Start with a glutamate. It sits on a long helix towards the end of the target, and three consecutive residues of the starting antibody's third light-chain loop gather around it. Its neighbours on that helix are mostly charged, lysines and an arginine among further glutamates, while a pair of adjacent phenylalanines offers a greasy patch close by. A binder here has to pair charges carefully and still find something to bury.

The target is an ArnR1-like winged helix-turn-helix domain-containing protein from the Asgard group. The binder is an antibody Fv, with VH and VL numbered sequentially along each chain. Every structure and every verdict below is a computed prediction, with no experiment behind it.

Target sequence: MIDNGETIESLVDRLGRTKRLILIELTKGEAGYKKLSKKLRIGLDTIRSHIKTGKHSNSLNQLGLIQQEERGWSITESGEKVLEILRKNPEYSSFFFDTTSMEKEN

Starting design: VH: QVQLQESGPGLVKPSETLSLTCAVSGYSISNIRILGWIRQPPGKGLEWIGSILQDGYTNYNPSLKSRVTISVDTSKNQFSLKLSSVTAADTAVYYCAGLVGVIILFDNWGQGTLVTVSS VL: QSVLTQPPSVSAAPGQKVTISCSGSSSDFRYKSMSWYQQLPGTAPKLLIYDDNKRASGIPDRFSGSKSGTSATLGITGLQTGDEADYYCGTGGFVHGAVFGGGTKLEIK

Folding the sequences together gives this model.
């Protein structure tokens, strides 16, 4: 075990698809709720719950995977470890591509 | 394919500001995930100076942070390095680099430009 | 801060094989993806290996990489005089900075 309660691998297994996609989007830079809601096509209340407040499960901030900045949210060192695992997962690796996808939005 | 090329003065006087530009061709700079500057003093290893992400977030080497500014000019497809208050210890080959693909560390490098700090 | 330690030099004869090690002092080392760069004399670094063991485009299969939870290794077989270069391991994060090893000079004797 790396910490007192949970390995990074175990933590990743507890993250649902929405939390995983939010983390991946944050690899492209800091983002606030409005930008994330628009990019991921998810309601603002749902985004806020996954990022900060948490309802049925711990938020990304409560898990220590992201931290609040002046202009939005950024990834922590623990968040980087989770992202290393996700980047190597075939189901999620394509979401890390940003340049071709961004050009096609127009 | 993406190409990066450094330009700027090869000689800078002590206490002045070192200023370099990296021109990006073959790719829109606004679509490059991470842009960075790395330097290498003669006969020594690689030292990361800092990076700038797509959204403009900058991250600097703590040992240099107080003297470094990295910025992007998307209209010119260029990004730049400014290193203030230089000394002889800042003499190095300066590389610009980019992360275009999915990997986490720089996959494209410029050719490098030697900057000598001397009076 | 992370530190990546490499031997200062290694040497071998043409046709032989070598390994170059890269070890990290941080407990987070096992979660870091390792890259390897070749720097031929007077040139910029060129990416050889990424994601611990994947070859970059155009890199022959005599270059290989591996990583354990405590160290990473670059392997080069069938050594050629053109392989004489400095080799750097490196790692970085999506929003955190890059770290390079001190470099290893490969001499072909």
């Amino acid at each position: 075990m790396i910490d007192n309660g949970e390995t990074i691998e175990s933590l990743v297994d507890r993250l649902g698809r929405t939390k995983r996609l939010i983390l991946i989007e944050l690899t492209k830079g800091e983002a606030g709720y409005k930008k994330l809601s628009k990019k991921l096509r998810i309601g603002l209340d749902t985004i806020r719950s996954h990022i900060k407040t948490g309802k049925h499960s711990n938020s990304l901030n409560q898990l220590g995977l992201i931290q609040q900045e002046e202009r939005g949210w950024s990834i922590t060192e623990s968040g980087e470890k989770v992202l290393e695992i996700l980047r190597k997962n075939p189901e999620y690796s394509s979401f890390f591509f940003d340049t071709t996808s961004m050009e096609k939005e127009n | 394919q993406v190409q990066l090329q450094e330009s700027g003065p090869g000689l800078v006087k002590p206490s002045e500001t070192l200023s370099l530009t990296c021109a990006v061709s073959g790719y829109s700079i606004s679509n490059i995930r991470i842009l960075g500057w790395i330097r290498q003093p003669p006969g020594k290893g690689l030292e990361w100076i800092g990076s700038i992400l797509q959204d403009g977030y900058t991250n600097y080497n703590p040992s240099l942070k107080s003297r470094v500014t990295i910025s992007v000019d998307t209209s010119k497809n260029q990004f730049s390095l400014k290193l203030s208050s230089v000394t002889a210890a800042d003499t190095a080959v300066y590389y610009c680099a980019g992360l275009v693909g999915v990997i986490i560390l720089f996959d494209n490098w410029g050719q490098g430009t030697l900057v000598t700090v001397s009076s | 801060q992370s530190v990546l330690t490499q031997p200062p030099s290694v040497s071998a004869a043409p046709g032989q094989k070598v390994t170059i090690s890269c070890s990290g002092s941080s407990s987070d080392f096992r979660y870091k993806s390792m890259s390897w760069y070749q720097q031929l004399p007077g040139t910029a670094p060129k990416l050889l290996i990424y994601d611990d063991n994947k070859r970059a485009s155009g890199i022959p299969d005599r270059f290989s990489g591996s990583k354990s939870g405590t160290s990473a290794t670059l392997g080069i077989t069938g050594l050629q005089t053109g392989d004489e270069a400095d080799y750097y391991c490196g790692t970085g994060g999506f929003v955190h900075g890059a770290v390079f090893g001190g470099g290893t000079k490969l001499e072909i004797k």

That glutamate is target E80. In the starting model, VL F94 and V95 both hydrogen-bond to it through their backbones, and VL H96 does so through its side chain. VL Y31 reaches target I8, E9 and K81, while VL D51 and D52 form salt bridges with target R87 and K88. On the other chain, VH R33 hydrogen-bonds to target T27 and to the backbone of target F96. This design is the first running best.

The first candidate carries two VL mutations, S to E at position 33 and G to L at position 93. It ranks far lower than the running best, which stays. S33 in CDR-L1 hydrogen-bonds to target E84, R87 and K88, whereas G93 in CDR-L3 makes only slight contact with E80. With both changes the model no longer settles on a binding pose. One plausible reason is that a larger, negatively charged side chain at 33 fits poorly beside E84, though G93L could share the blame.

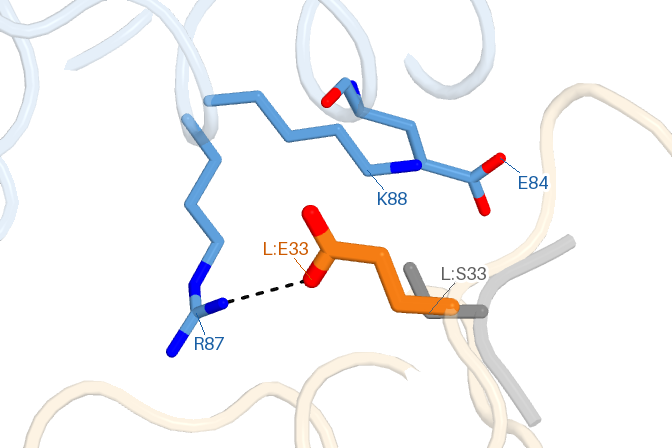
VL S33E, with the old side chain in gray, the new one in orange and target residues E84, R87 and K88 in blue. Only one of the repeated predictions is pictured each time, with dashes for its possible hydrogen bonds; the text goes by what most predictions agree on, which may be fewer bonds.

Next come VL Y to F at position 31 and VL V to Y at position 95. The modelled interface deteriorates badly, and the running best is unchanged. Y31 packs against target I8 and K81 and hydrogen-bonds to E9; V95 rests on target I75 and E80. Phenylalanine keeps the ring but has no hydroxyl, so losing the E9 bond may matter. The bulkier residue at 95 is an equally open explanation.

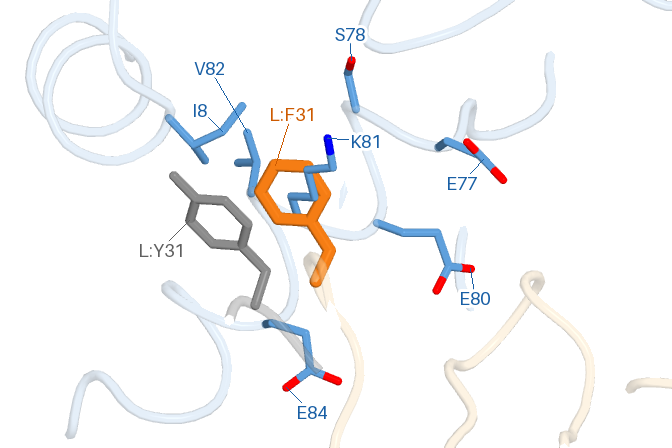
VL Y31F laid onto the earlier design's pose, with target residues I8, E80 and K81 among those drawn.

The third candidate combines VH Y to P at position 27 with VL F to V at position 94. It is expected to hurt binding, plainly though not drastically, so it is set aside. VH Y27 has no steady contact with the target to lose. VL F94 has many: its ring lies against target T27, E80, L83, R87 and F96. Valine is smaller and not aromatic, so it probably fills that pocket less well, but the pair was tried together and proline can also disturb a loop.

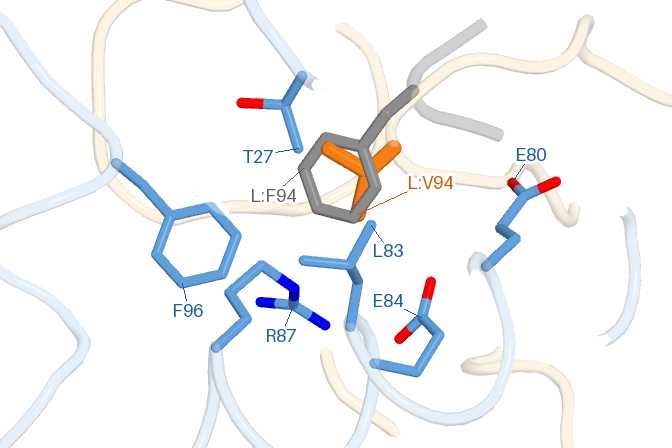
VL F94V beside target residues T27, E80, L83, R87 and F96.

Now two VL mutations: Y to D at position 31 and F to L at position 94. Predicted affinity decreases sharply, and the running best holds. Both residues are well-connected in the starting model, Y31 with I8, E9 and K81, F94 with the cluster just described. Leucine is greasy but lacks the aromatic ring, and aspartate is short and brings a negative charge near target E9. Either could be responsible, and the contacts cannot separate them.

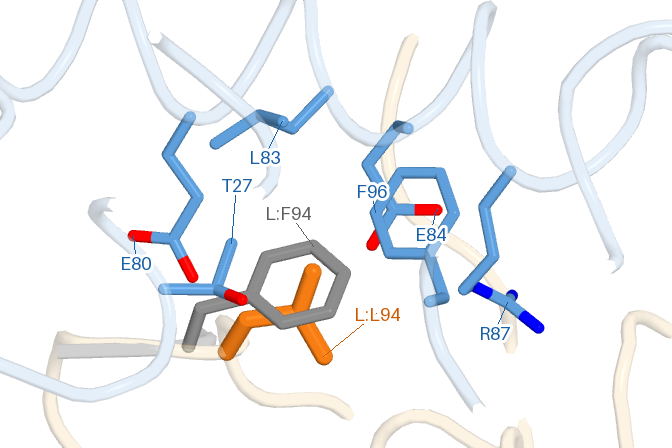
VL F94L beside target residues T27, E80, L83, R87 and F96.

The following candidate has VH L to T at position 53 and VL Y to E at position 31. It ranks about level with the running best and is not carried forward. T53, in CDR-H2, gains a hydrogen bond to the backbone of target K28. E31 still packs on I8 and K81, but exchanges the bond to E9 for one to the backbone of target M1. Elsewhere VH D55 leaves G29 and E30 to form salt bridges with target K35 and K39, while VL D28 loses its salt bridge with K81. Gains and losses seem to offset each other.

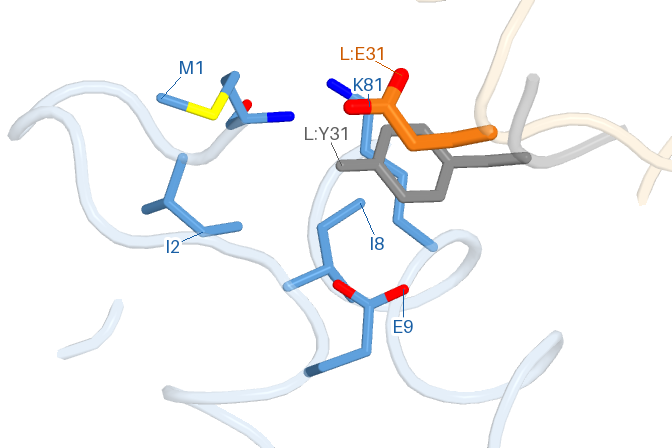
VL Y31E near target residues M1, I8, E9 and K81.

In VH alone, N to S at position 31 and L to F at position 53 make the next candidate. There is no real change in predicted affinity, and the running best stays. Neither original side chain does much: N31 brushes target D98 and M102, and L53 brushes T27 and G29. S31 ends with no steady contact, and the larger F53 still only grazes T27, K28 and G29. Extra greasy surface that finds nothing to press against would not be expected to add much.

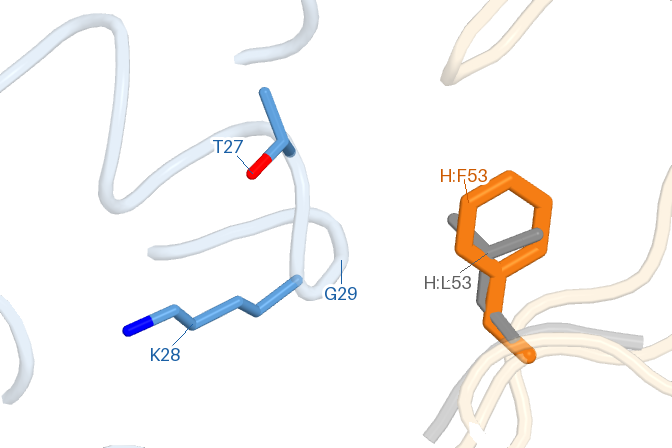
VH L53F near target residues T27, K28 and G29.

VH I to L at position 104 is now paired with VL D to E at position 51. The candidate ranks far lower and is dropped. I104, in CDR-H3, packs on target E84; D51, in CDR-L2, forms a salt bridge with R87. Glutamate keeps the charge of aspartate but is longer, so it may not fit the same space. Which of the two mutations does the damage is not settled by this candidate alone.

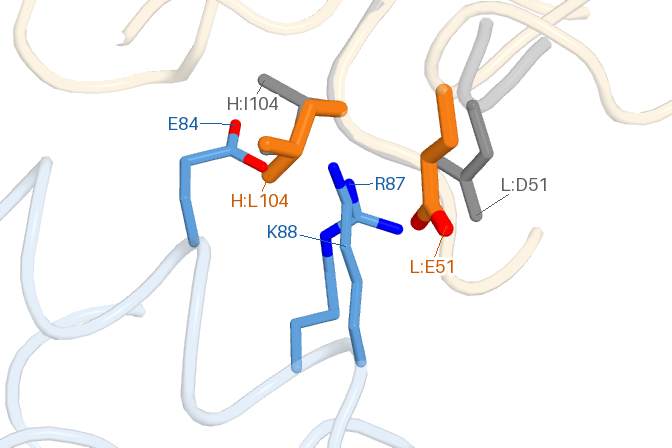
VH I104L and VL D51E laid onto the earlier design's pose, with target residues E84, R87 and K88.

The same I to L at VH position 104 returns, this time with VH R to Y at position 33. The modelled interface neither improves nor deteriorates noticeably, so nothing is carried forward. Y33 gives up the arginine's hydrogen bonds to T27 and the F96 backbone and packs on target F97 instead, a sensible aromatic partner. L104 touches both E84 and R87. Since I104L is tolerated here, suspicion for the previous collapse shifts towards D51E, without proving it.

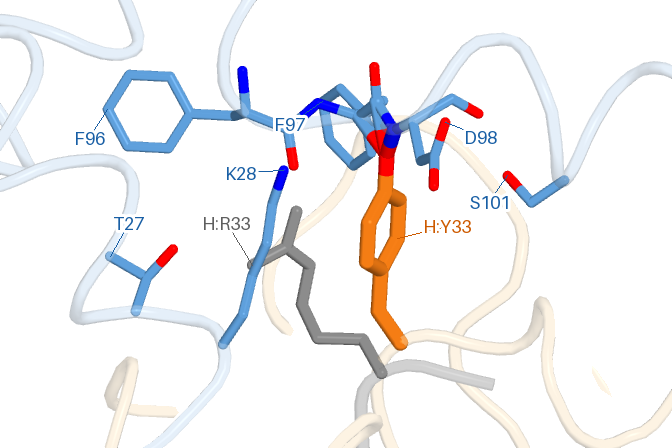
VH R33Y near target residues T27, K28, F96 and F97.

Two VL mutations follow, Y to F at position 31 and D to T at position 51. The prediction is much worse, and the running best remains. F31 again lacks the hydroxyl of tyrosine, and T51 has no negative charge to offer target R87. Losing that charge pairing is a reasonable suspect, but with both residues changed neither can be singled out.

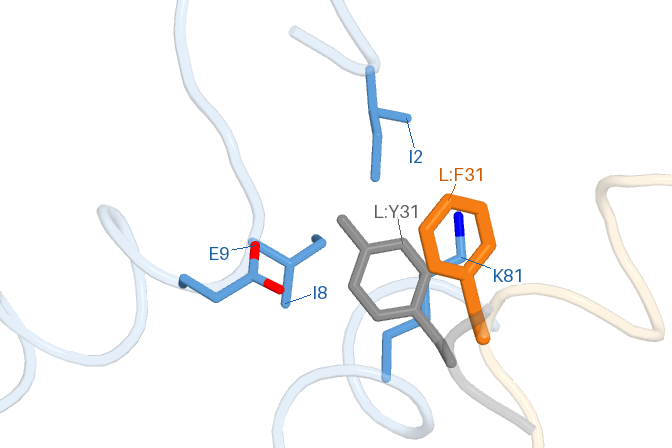
VL Y31F laid onto the earlier design's pose, near target residues I8, E9 and K81.

In CDR-L1, D to Q at position 28 joins Y to H at position 31. This candidate ranks about the same as the running best, which is kept. Q28 loses all steady contact, including the D28 salt bridge with K81. H31 keeps its packing on I8 and K81 but not the bond to E9. In partial compensation, VL K32 pairs with target E77 and VH D55 with K35. So the E9 bond is not strictly required in the model, and a polar ring at 31 can be accommodated.

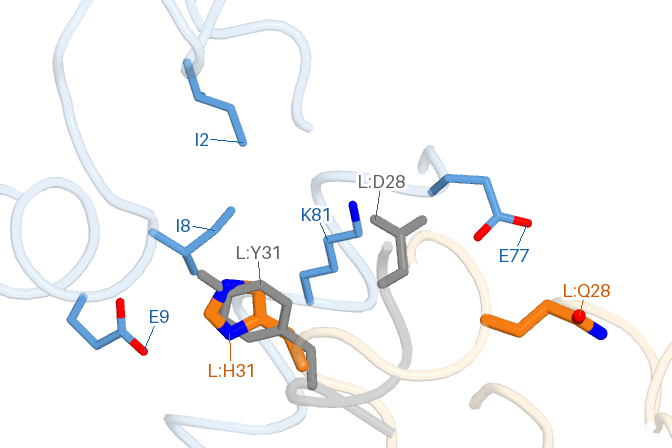
VL Y31H and D28Q near target residues I8, E9, E77 and K81.

VH I to G at position 104 and VL Y to F at position 31 come together next. Binding is expected to suffer heavily, and the candidate is discarded. Glycine has no side chain with which to pack on E84, and F31 once more lacks its hydroxyl. Y31F has now appeared with three different partners and a poor prediction each time, which is suggestive, though it has never been tested alone.

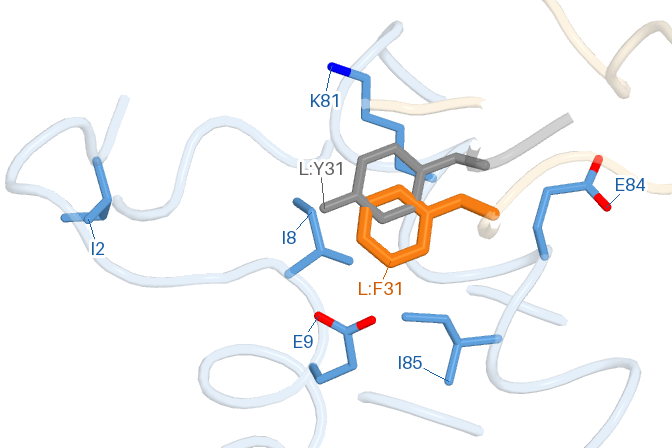
VL Y31F near target residues I8, E9, K81 and E84.

The next candidate has VH Y to S at position 57 and VL G to R at position 93. It ranks far higher and becomes the running best, so both mutations are carried forward. Y57 packed on target E30, and S57 scarcely meets it. R93, by contrast, packs on E77 and E80 and forms a salt bridge with E77, where glycine had almost nothing. A positive charge among glutamates is the likelier source of the gain, but Y57S was never separated from it.

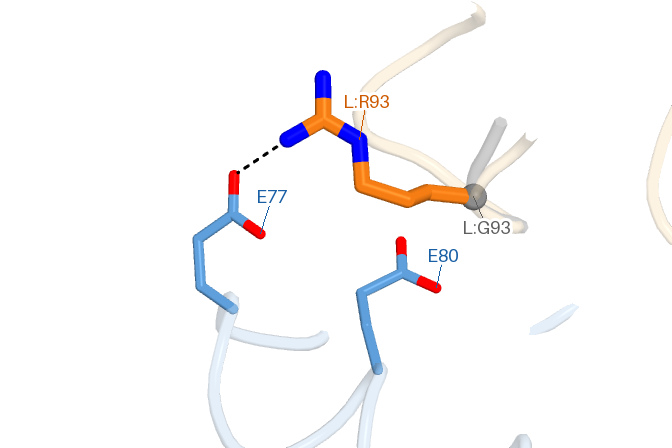
VL G93R beside target residues E77 and E80.

On that background, VH changes R to Y at position 33 and D to S at position 55. Predicted affinity increases, and this candidate is the new running best. Y33 hydrogen-bonds to T27, both side chain and backbone, and packs on T27, K28 and F97. S55 keeps the backbone pairing with K28 and adds a side-chain bond to that residue's backbone, but gives up the D55 salt bridge with K35. An aromatic, polar side chain seems to suit the ground between T27 and F97, though the two mutations share the credit.

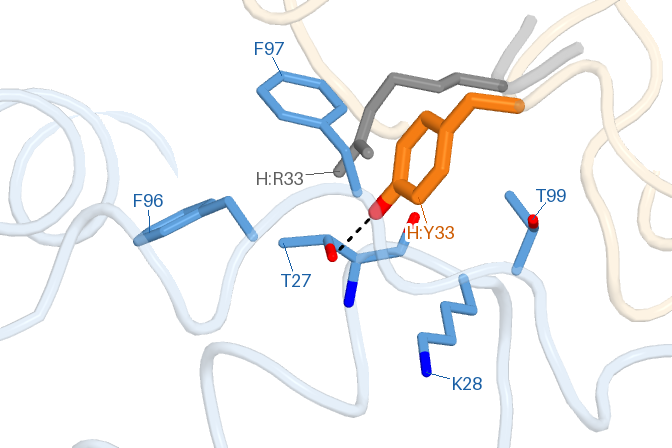
VH R33Y near target residues T27, K28, F96 and F97.

VH position 33 now goes from Y to R, alongside VL Y to K at position 31. The modelled interface deteriorates severely, and the running best stands. Arginine would give up the tyrosine's packing on F97 and sit near K28, a like charge. Lysine at 31 likewise comes close to target K81. Repulsion could contribute at either site, and the candidate cannot say which matters more.

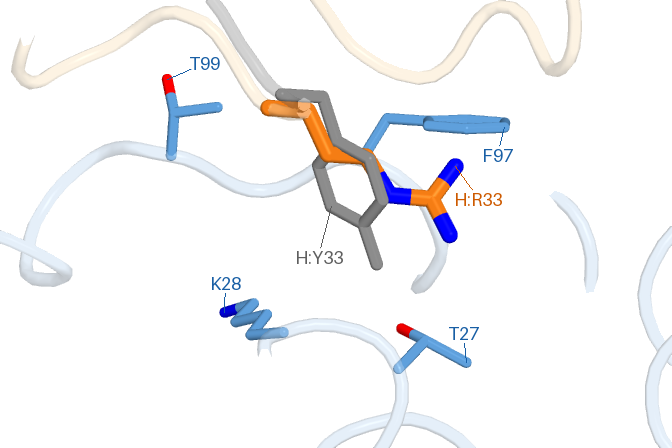
VH Y33R laid onto the earlier design's pose, near target residues T27, K28 and F97.

Two further VH mutations are N to I at position 31 and G to P at position 101. The candidate ranks lower, and neither is kept. I31 finds no steady contact. P101 does pack on target F96, yet Y33 and VL F94 both lose their packing on F97. A local gain appears to have come at the neighbours' expense, perhaps because proline is rigid.

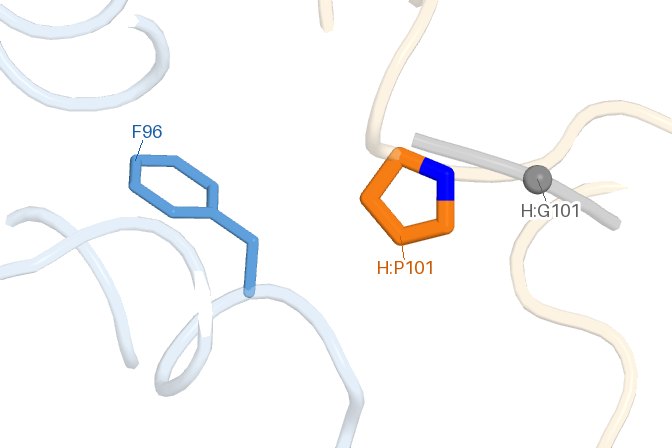
VH G101P beside target residue F96, with the old binder laid onto the new pose.

VH L to Q at position 53 is tried with VH I to G at position 103. The modelled interface improves, and both mutations enter the running best. Q53 still packs on K28 and G29, and now hydrogen-bonds to the backbone of T27, something leucine's side chain cannot do. G103, like I103 before it, only skims R87 and F97. A few contacts with G29 and F97 disappear elsewhere. The new bond is a fair explanation, but I103G may also contribute.

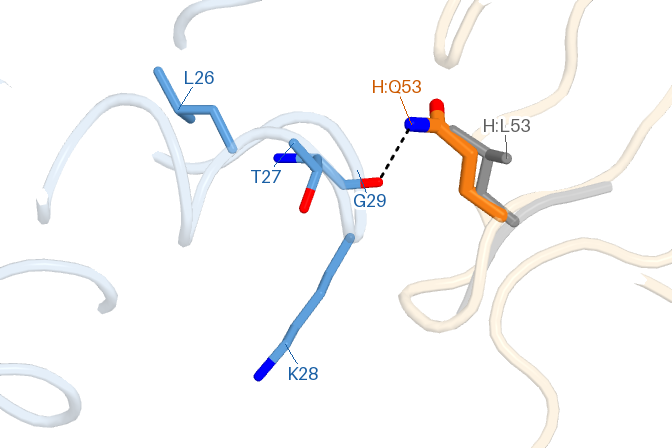
VH L53Q near target residues T27, K28 and G29.

Finally, VL R to L at position 93 accompanies VL F to T at position 94. The candidate ranks far below the running best and is rejected. Leucine cannot form the R93 salt bridge with E77, and threonine is too small to replace the ring that packs on T27, L83 and F96. Either loss could be costly, and here they come together.

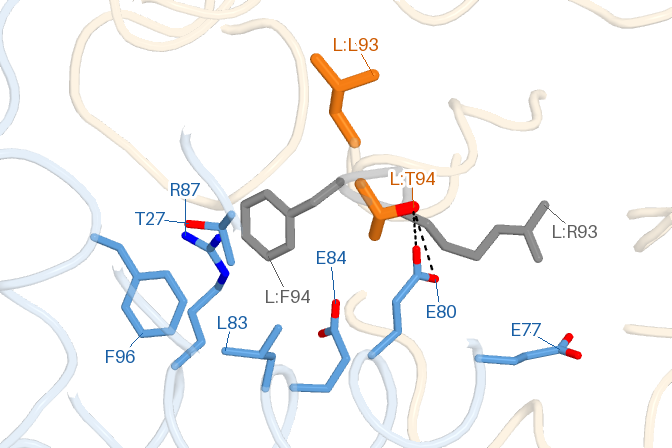
VL R93L and F94T near target residues E77, E80, L83 and F96.

The overall best is therefore the candidate with VH L53Q and I103G, built on VH R33Y, D55S and Y57S and VL G93R. It is predicted to bind far better than the starting design.

Final design: VH: QVQLQESGPGLVKPSETLSLTCAVSGYSISNIYILGWIRQPPGKGLEWIGSIQQSGSTNYNPSLKSRVTISVDTSKNQFSLKLSSVTAADTAVYYCAGLVGVGILFDNWGQGTLVTVSS VL: QSVLTQPPSVSAAPGQKVTISCSGSSSDFRYKSMSWYQQLPGTAPKLLIYDDNKRASGIPDRFSGSKSGTSATLGITGLQTGDEADYYCGTGRFVHGAVFGGGTKLEIK

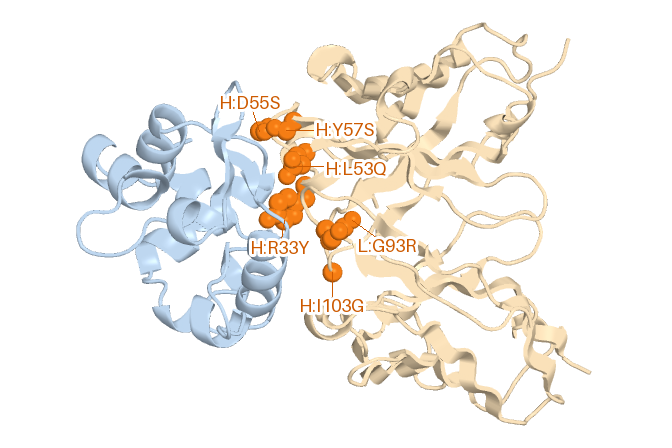
The whole final complex, with the target in pale blue, the binder in pale orange and the side chains that differ from the start as orange spheres.

What, then, does this target want from a binder, as far as the predictions go? Along the helix, they favor charges that answer the target's own. VL position 93 does best with a positive side chain facing E77 and E80; both candidates with leucine there fare badly, each with a partner mutation. VL D51 and D52 face R87 and K88. Replacing D51 with glutamate or threonine goes with poor predictions, so keeping it is prudent, while D52 was never varied. A small serine at VL 33, bonded to E84, R87 and K88, also looks worth keeping.

For the greasy part, VL 94 favors a phenylalanine against T27, L83 and F96. Valine, leucine and threonine all accompany losses, though never alone. VL 31 favors a side chain that can both pack on I8 and form polar contacts: tyrosine is kept, glutamate and histidine are tolerated, and phenylalanine, aspartate and lysine appear only in candidates that fall sharply.

On the heavy chain, tyrosine at 33 is at worst neutral and later part of a gain, using T27 and F97 together. Near T27 and K28, small or polar side chains at 53 and 55 can bond to the target's backbone. At 53, glutamine came with a gain, while threonine and phenylalanine made little difference. At 104, leucine can stand in for isoleucine, but glycine is a risk.

Avoid, then, stripping polar groups from VL 31, shrinking the ring at VL 94, or placing like charges beside the target's lysines and glutamates. Most of these mutations were tested in pairs, so treat each lesson as a strong hint to be checked one mutation at a time.